Side-chain swaps in a nanobody against a DUF302 domain-containing protein

Target, a DUF302 domain-containing protein (possibly a single domain of it): MKVSLSTTREKTTLAPTQLLIFGNPKVGTPLMKCGRTVAIDLPQKLLVWQNSEGTTSVAYNDPVYLGKRHQLSQACNALLKKVAGVLEAIALDAIR

Starting nanobody: QVQLQESGGGLVQAGGSLRLSCAASGSISSISTYGWYRQAPGKEREFVATIDHLGRAYYADSVKGRFTISRDNAKNTVYLQMNSLKPEDTAVYYCAVKVFYRGLTVEITTYWGQGTQVTVSS

A model of the two together, with the target as the first chain:
């Protein structure tokens, strides 16, 4: 799901920015079992924007950070690494 | 911020060789991919070659066997060795890099050089 982010109401402007929102219950549900509050940061999302000098950037939450933020058990580190790999692949494809 | 400085372009006769260089400087955390692209007058920018962080190279069909991409990680520099040059290789050549920045988020930014002219005369 793509969501265009804009502050174009009235005089406030934001350069074109897109938010890609995507989820897989086969990944999200196990993450919530690790720590329910991680759900506030789900589904995973990827931000894409143009910088003022014309370069393109992509950003997403580091799953290591999400594990720390929600105090997920160390037993879930392998899952967080798999999520990190998937997010990196999607990010590289999106910036292509 | 990353700055890219291309060099090595110029005028060369068909059959000749040129070596392009592109040095990256600035706030470089890690470079995932270097790429070379080119744009001839009146045409869209096209892919020439990429080299990833594992040293795997990919080439456009039109340049395979003639061009070689390489990287020097110690110097944050990518090279394009162009042999057996043809007039249709005439274009502005751009380098591009994808740079990773890791913190609370993972950010990937593509940076582009300003381009270097390559002209191949018959």
């Amino acid at each position: 799901m793509k969501v265009s982010l804009s502050t174009t109401r009235e005089k406030t402007t934001l350069a074109p920015t897109q938010l890609l929102i995507f989820g897989n219950p086969k990944v999200g549900t196990p993450l919530m079992k690790c720590g329910r509050t991680v759900a506030i940061d789900l589904p995973q999302k990827l931000l894409v924007w143009q910088n003022s000098e014309g370069t393109t950037s992509v950003a997403y939450n580091d799953p290591v950070y999400l594990g720390k933020r929600h105090q997920l058990s160390q037993a879930c580190n392998a899952l967080l690494k798999k999520v990190a790999g998937v997010l990196e692949a999607i990010a590289l494809d999106a910036i292509r | 911020q990353v700055q890219l400085q291309e060099s090595g372009g110029g005028l060369v006769q068909a059959g000749g060789s040129l070596r392009l260089s592109c040095a990256a400087s600035g706030s470089i955390s890690s470079i995932s991919t270097y790429g070379w692209y080119r744009q001839a007058p009146g045409k869209e920018r096209e892919f020439v070659a990429t080299i990833d962080h594992l040293g795997r190279a990919y080439y456009a069909d039109s340049v395979k066997g003639r061009f070689t991409i390489s990287r020097d990680n110690a110097k944050n520099t990518v090279y394009l060795q162009m042999n057996s040059l043809k007039p249709e290789d005439t274009a502005v050549y751009y380098c591009a890099v994808k740079v990773f920045y890791r913190g609370l988020t993972v950010e990937i930014t593509t940076y582009w050089g300003q381009g270097t002219q390559v002209t191949v005369s018959s």

The target site combines strands (W49, G54 to N61), helical residues (Y65, E88, A91, L92, I95) and loop residues (D62, R96). The nanobody's CDR3 lies along a target strand, held by backbone hydrogen bonds. All structures and outcomes here are computed predictions, with no measured affinities behind them.

Numbering is sequential along each chain and follows no antibody scheme. Swaps are always in the binder, in CDR3 unless noted. Each design is compared with the parent sequence, the best so far, and its swaps carry forward only where stated.

1. Q: V106 pairs with target Y60's backbone and touches D62; I108 pairs with target V58 and contacts A91, L92 and I95. What do V106T and I108Y do? A: Predicted affinity decreases. No reliable pose emerges, but threonine may be too polar or tyrosine too bulky.

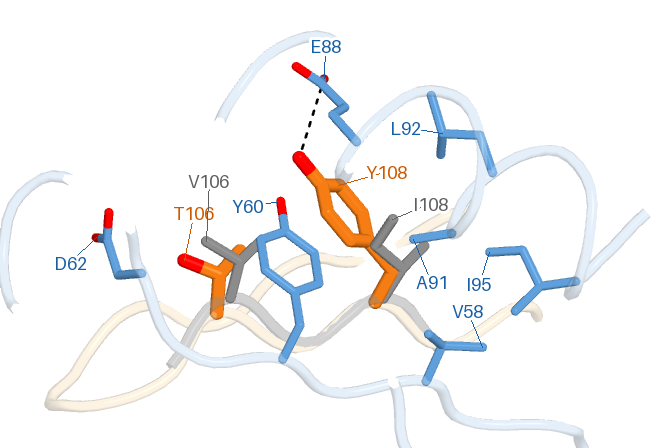
I108Y and V106T near target V58, Y60 and L92, with old side chains gray, new ones orange and target residues blue. Only one of the repeated predictions is pictured each time, with dashes for its possible hydrogen bonds; the text counts only contacts that most of the models share.

2. Q: F100 rests on target E88 and L92, and T110 pairs with target T56's backbone. How do F100H and T110Y fare? A: Computed binding goes down. The pose is uncertain; histidine may suit L92 less well, though neither swap is isolated.

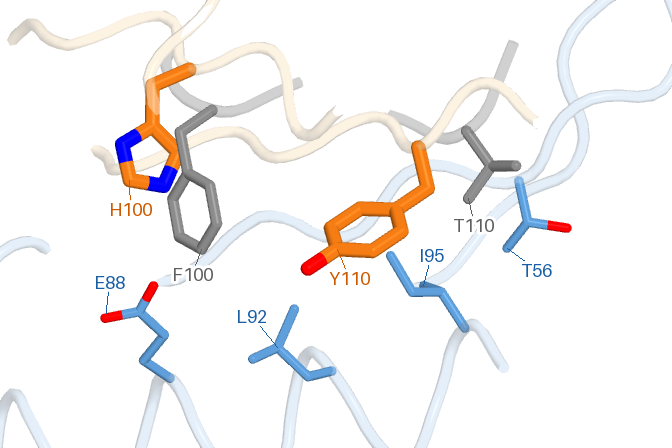
T110Y and F100H with target T56, E88, L92 and I95.

3. Q: R102 forms a salt bridge with target E88, and I108 meets the same helix. What follows R102S and I108L? A: The design scores below the parent sequence, without a dependable pose. Serine cannot keep the salt bridge, and leucine may favor a strand less than β-branched isoleucine does.

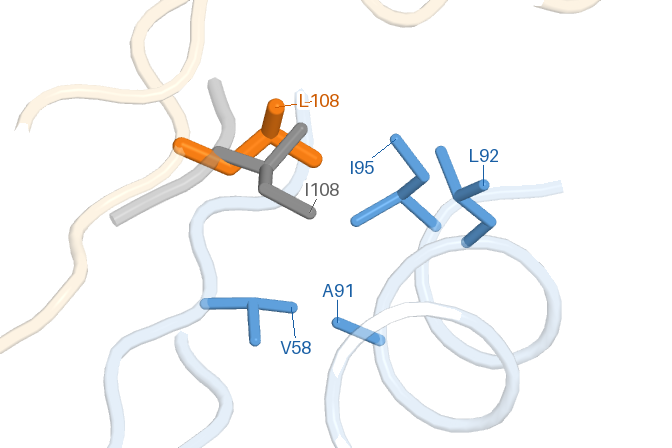
I108L with target V58, A91, L92 and I95.

4. Q: T105 and V106 touch target Y60, while I108 touches the helix. What about T105L, V106A and I108L? A: Predicted binding is weaker. New contacts cannot be assigned, but losing three β-branched residues may loosen the binder's strand.

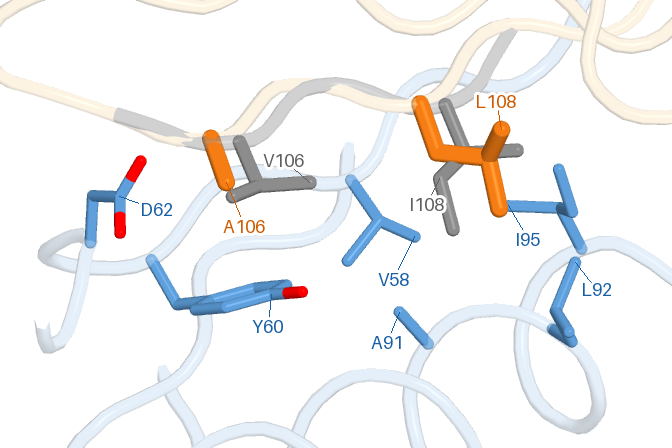
I108L and V106A with target V58, Y60, D62 and L92.

5. Q: T110 pairs with target T56, and Y111 grazes target T55. What do T110Y and Y111D change? A: The pair is predicted to be neutral. Y110 loses the backbone bond but touches target T55 and I95, D111 makes no lasting contact, and binder W112 reaches T55. Gains and losses may cancel.

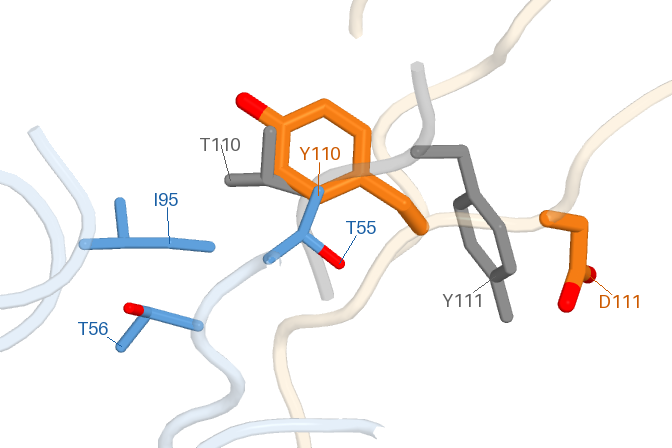
T110Y and Y111D with target T55, T56 and I95.

6. Q: T110 contributes a backbone bond to target T56. What does T110R do alone? A: Predicted affinity increases, and R110 joins the parent sequence. It keeps that bond, lies against target I95 and hydrogen-bonds to I95's backbone. Arginine's long stem and polar tip probably let it link the strand to the helix end.

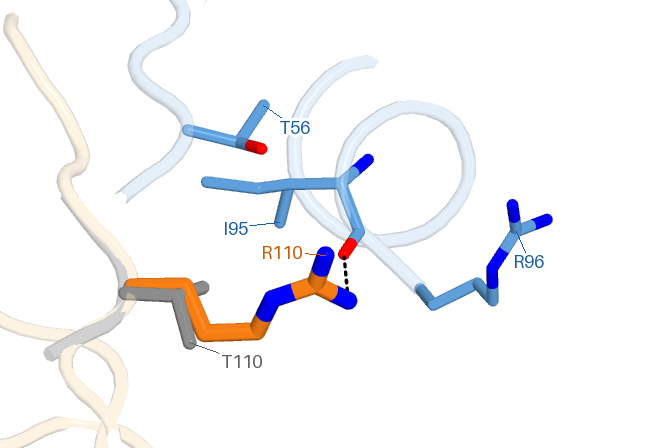
T110R with target T56, I95 and R96.

7. Q: F100 covers target E88 and L92. How does F100G fare? A: The swap is predicted to be deleterious. No trustworthy pose results; glycine removes the ring, probably sacrificing packing and making the loop more flexible.

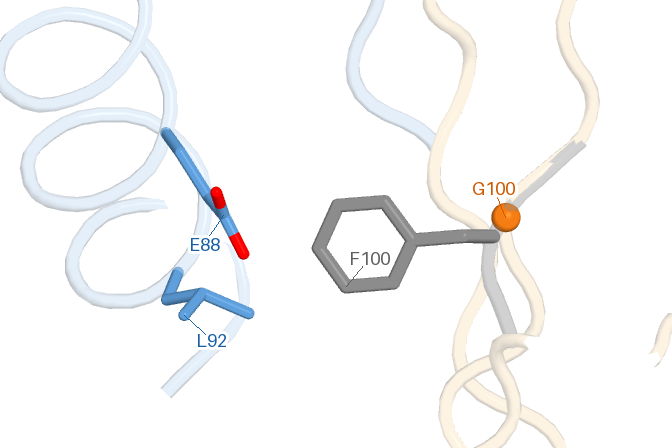
F100G with target E88 and L92.

8. Q: F100 meets the helix, V106 meets target Y60 and D62, and T109 hydrogen-bonds to target S57. What follows F100R, V106F and T109N? A: Computed binding goes down sharply, and the pose is unresolved. Placing a charge by L92 and removing two strand-favoring residues may both contribute.

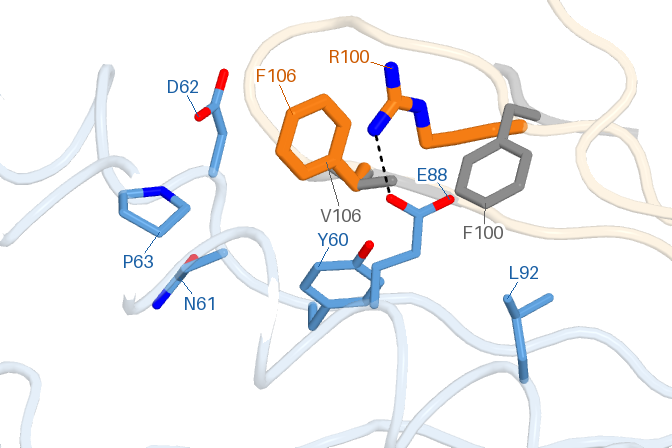
V106F and F100R with target Y60, D62, E88 and L92.

9. Q: I31 and T33, in CDR1, have no consistent target contact. What do I31K and T33I do? A: Predicted affinity increases greatly, and both are kept. K31 forms a salt bridge with target E88, and I33 touches target L92. Elsewhere, binder R102 gains a salt bridge to target D62, R110 adds a hydrogen bond to target T56, and I108 trades target A91 for V58. Recruiting CDR1 to the helix probably helps, though neither swap can be credited alone.

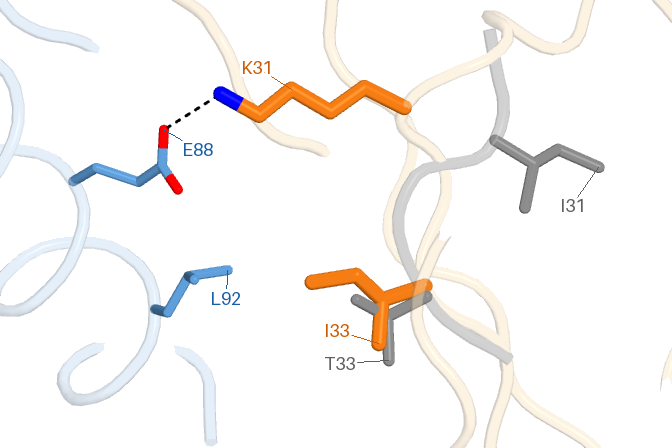
I31K and T33I with target E88 and L92, the old binder overlaid on the new pose.

10. Q: V106 contacts target Y60 and D62, and T109 bonds to target S57. What about V106F and T109N? A: The design scores below the parent sequence. Both positions keep their contacts, but binder L104 loses its backbone bond to D62 and binder T105 leaves Y60. The larger residues may distort the paired strand.

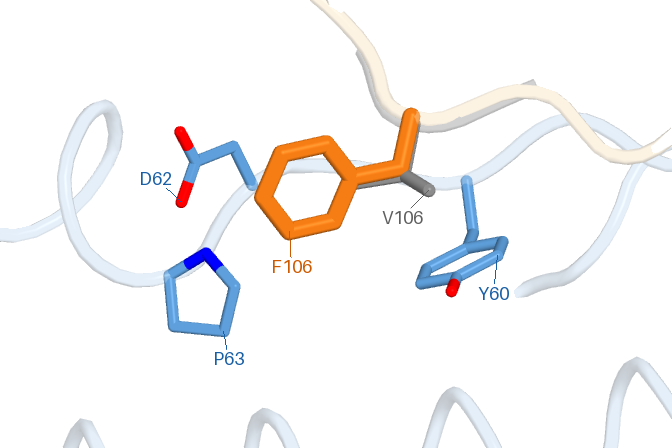
V106F with target Y60, D62 and P63.

11. Q: K98 touches target I95; L104 pairs with target D62's backbone and rests on Y65. What follows K98F and L104R? A: Predicted binding is stronger, and both enter the parent sequence. F98 contacts target I95 and R96, while R104 keeps leucine's contacts. The salt bridges from binder K31 to E88 and binder R102 to D62 disappear. A ring may suit I95 and R96 better than a positive lysine does, and arginine may complement acidic D62.

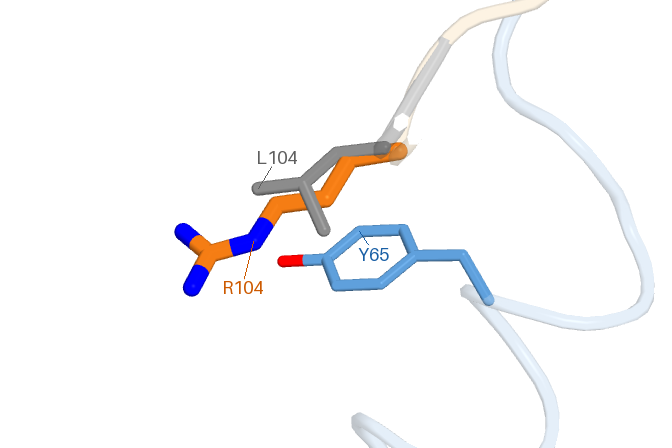
L104R with target Y65.

12. Q: G103 brushes target D62, and V106 sits on target Y60 and D62. How do G103H and V106Y fare? A: Predicted affinity decreases steeply. H103 finds no stable partner. Y106 adds a hydrogen bond to D62 and binder K31 regains E88, but binder R104 loses its hold on target D62 and Y65. The turn may need glycine's flexibility, a compact residue at 106, or both.

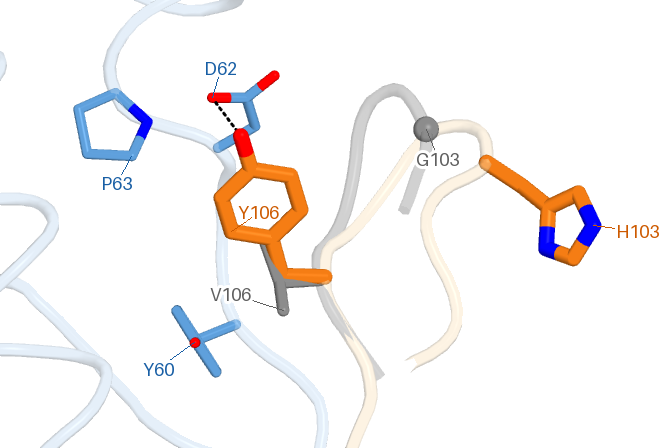
V106Y and G103H with target Y60, D62 and P63.

13. Q: V99 has no persistent target contact, and E107 lies against target W49. What do V99L and E107I do? A: Computed binding is about unchanged. L99 remains unengaged, and I107 only skims target W49, S57, V58 and A59, suggesting little grip is gained or lost.

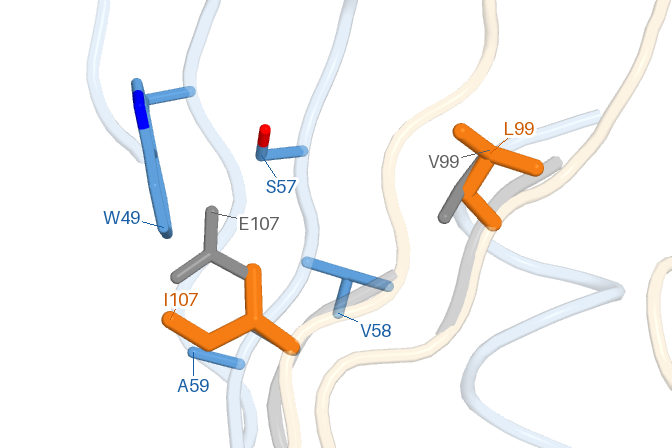
E107I and V99L with target W49, S57, V58 and A59.

14. Q: F98 contacts target I95 and R96, and R104 contacts target D62 and Y65. What about F98N and R104M? A: Predicted binding is much weaker. M104 keeps those contacts, but N98 retains only I95. Binder F100 leaves L92, and binder R110 loses its extra hydrogen bonds to T56 and I95, although binder K31 regains E88. The ring at 98 may support neighboring contacts, and the lost charge at 104 could also matter.

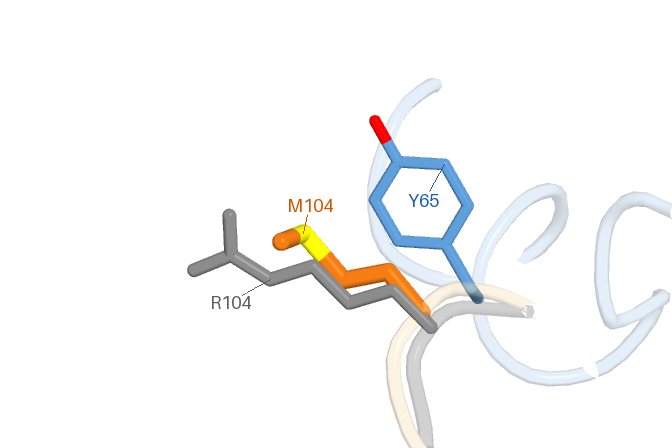
R104M with target Y65.

15. Q: F100 touches target E88 and L92, R104 target D62 and Y65, and E107 target W49. What follows F100M, R104L and E107S? A: Computed binding goes down. M100 touches only E88, L104 preserves its position's contacts, and S107 shifts to target A59. Poorer coverage of L92 is one plausible cause.

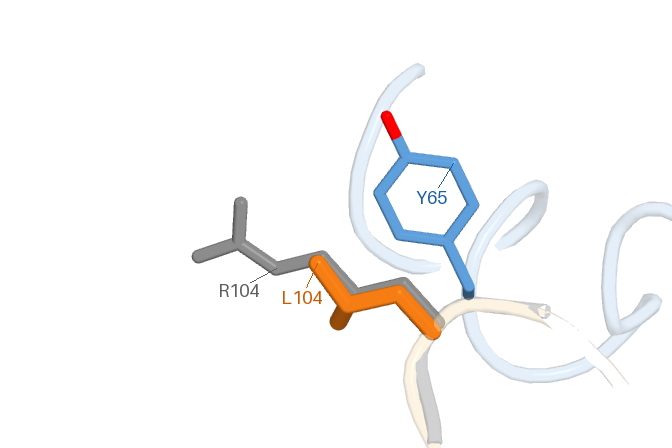
R104L with target Y65.

16. Q: T105 touches target Y60, and R110 links target T56 and I95. How do T105Y and R110Y fare? A: Together they are predicted to be deleterious. Y105 moves to target A59. Y110 keeps the backbone pairing, touches target T56, V58 and I95, and bonds to A91's backbone, but lacks arginine's extra bonds. Binder Y37 and W112 reach I95, F98 trades target R96 for L92, and F100 and I108 lose L92. The ring at 110 may crowd the existing packing.

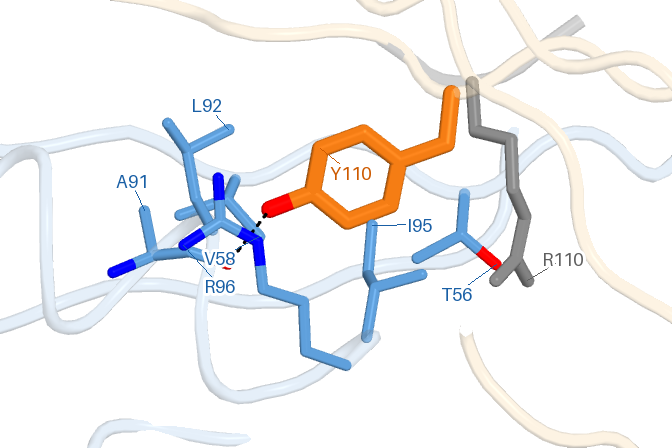
R110Y with target T56, V58, A91 and I95.

17. Q: Y111 now rests against target T55. What does Y111I do? A: The design scores below the parent sequence. I111 still touches T55, so the contacts do not explain the drop.

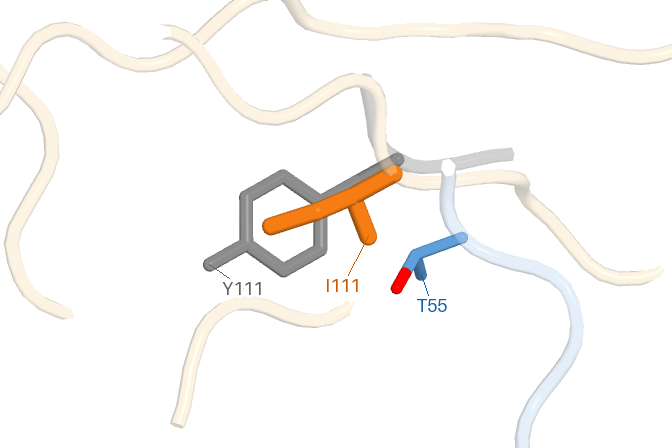
Y111I with target T55.

18. Q: Binder R56 and Y58, in CDR2, make no sustained target contact, while E107 touches target W49. What follows R56S, Y58D and E107I? A: Computed binding goes up, and all three are kept. S56 and D58 remain unengaged, and I107 only grazes target W49 and S57 to A59, leaving the gain unexplained. Since E107I is neutral alongside V99L, an indirect CDR2 effect is possible.

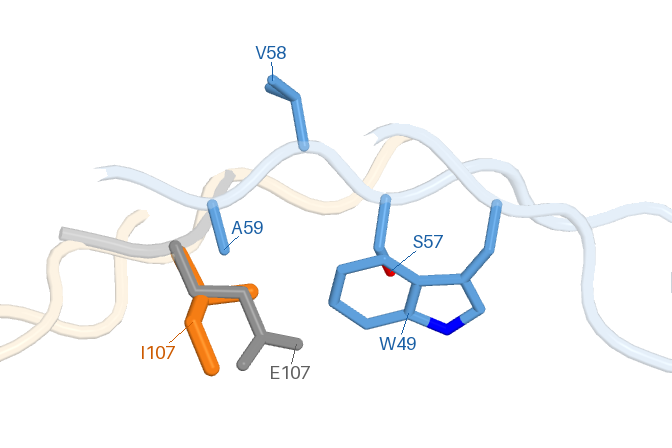
E107I with target W49, S57, V58 and A59.

Design 18 is the best overall, with far stronger predicted binding than the start and a confidently modelled interface. It carries I31K, T33I, R56S, Y58D, K98F, L104R, E107I and T110R.

Final sequence: QVQLQESGGGLVQAGGSLRLSCAASGSISSKSIYGWYRQAPGKEREFVATIDHLGSADYADSVKGRFTISRDNAKNTVYLQMNSLKPEDTAVYYCAVFVFYRGRTVIITRYWGQGTQVTVSS

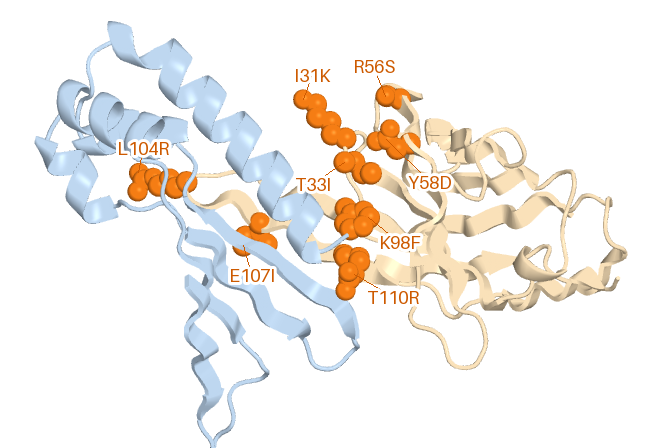
The final complex, with the target pale blue, the binder pale orange and side chains that differ from the start as orange spheres.

The predictions favor a CDR3 whose backbone at 104, 106, 108 and 110 pairs with target D62, Y60, V58 and T56, respectively. Compact, β-branched V106, I108 and T109 appear to suit this strand, though the evidence comes from combined swaps. They also favor hydrophobic cover for target L92 and I95, supplied by binder I33, F98, F100 and I108. Around this patch, binder R110 bonds to the helix end, R102 pairs with target E88, and R104 lies on target Y65. Single swaps directly support arginine at 110, phenylalanine at 100 and tyrosine at 111.

The predictions disfavor removing the rings at 98, 100 or 111, and designs that put aromatic bulk at 103, 105, 106 or 108. An added hydrogen bond or salt bridge does not appear to compensate for disturbed backbone pairing or helix packing.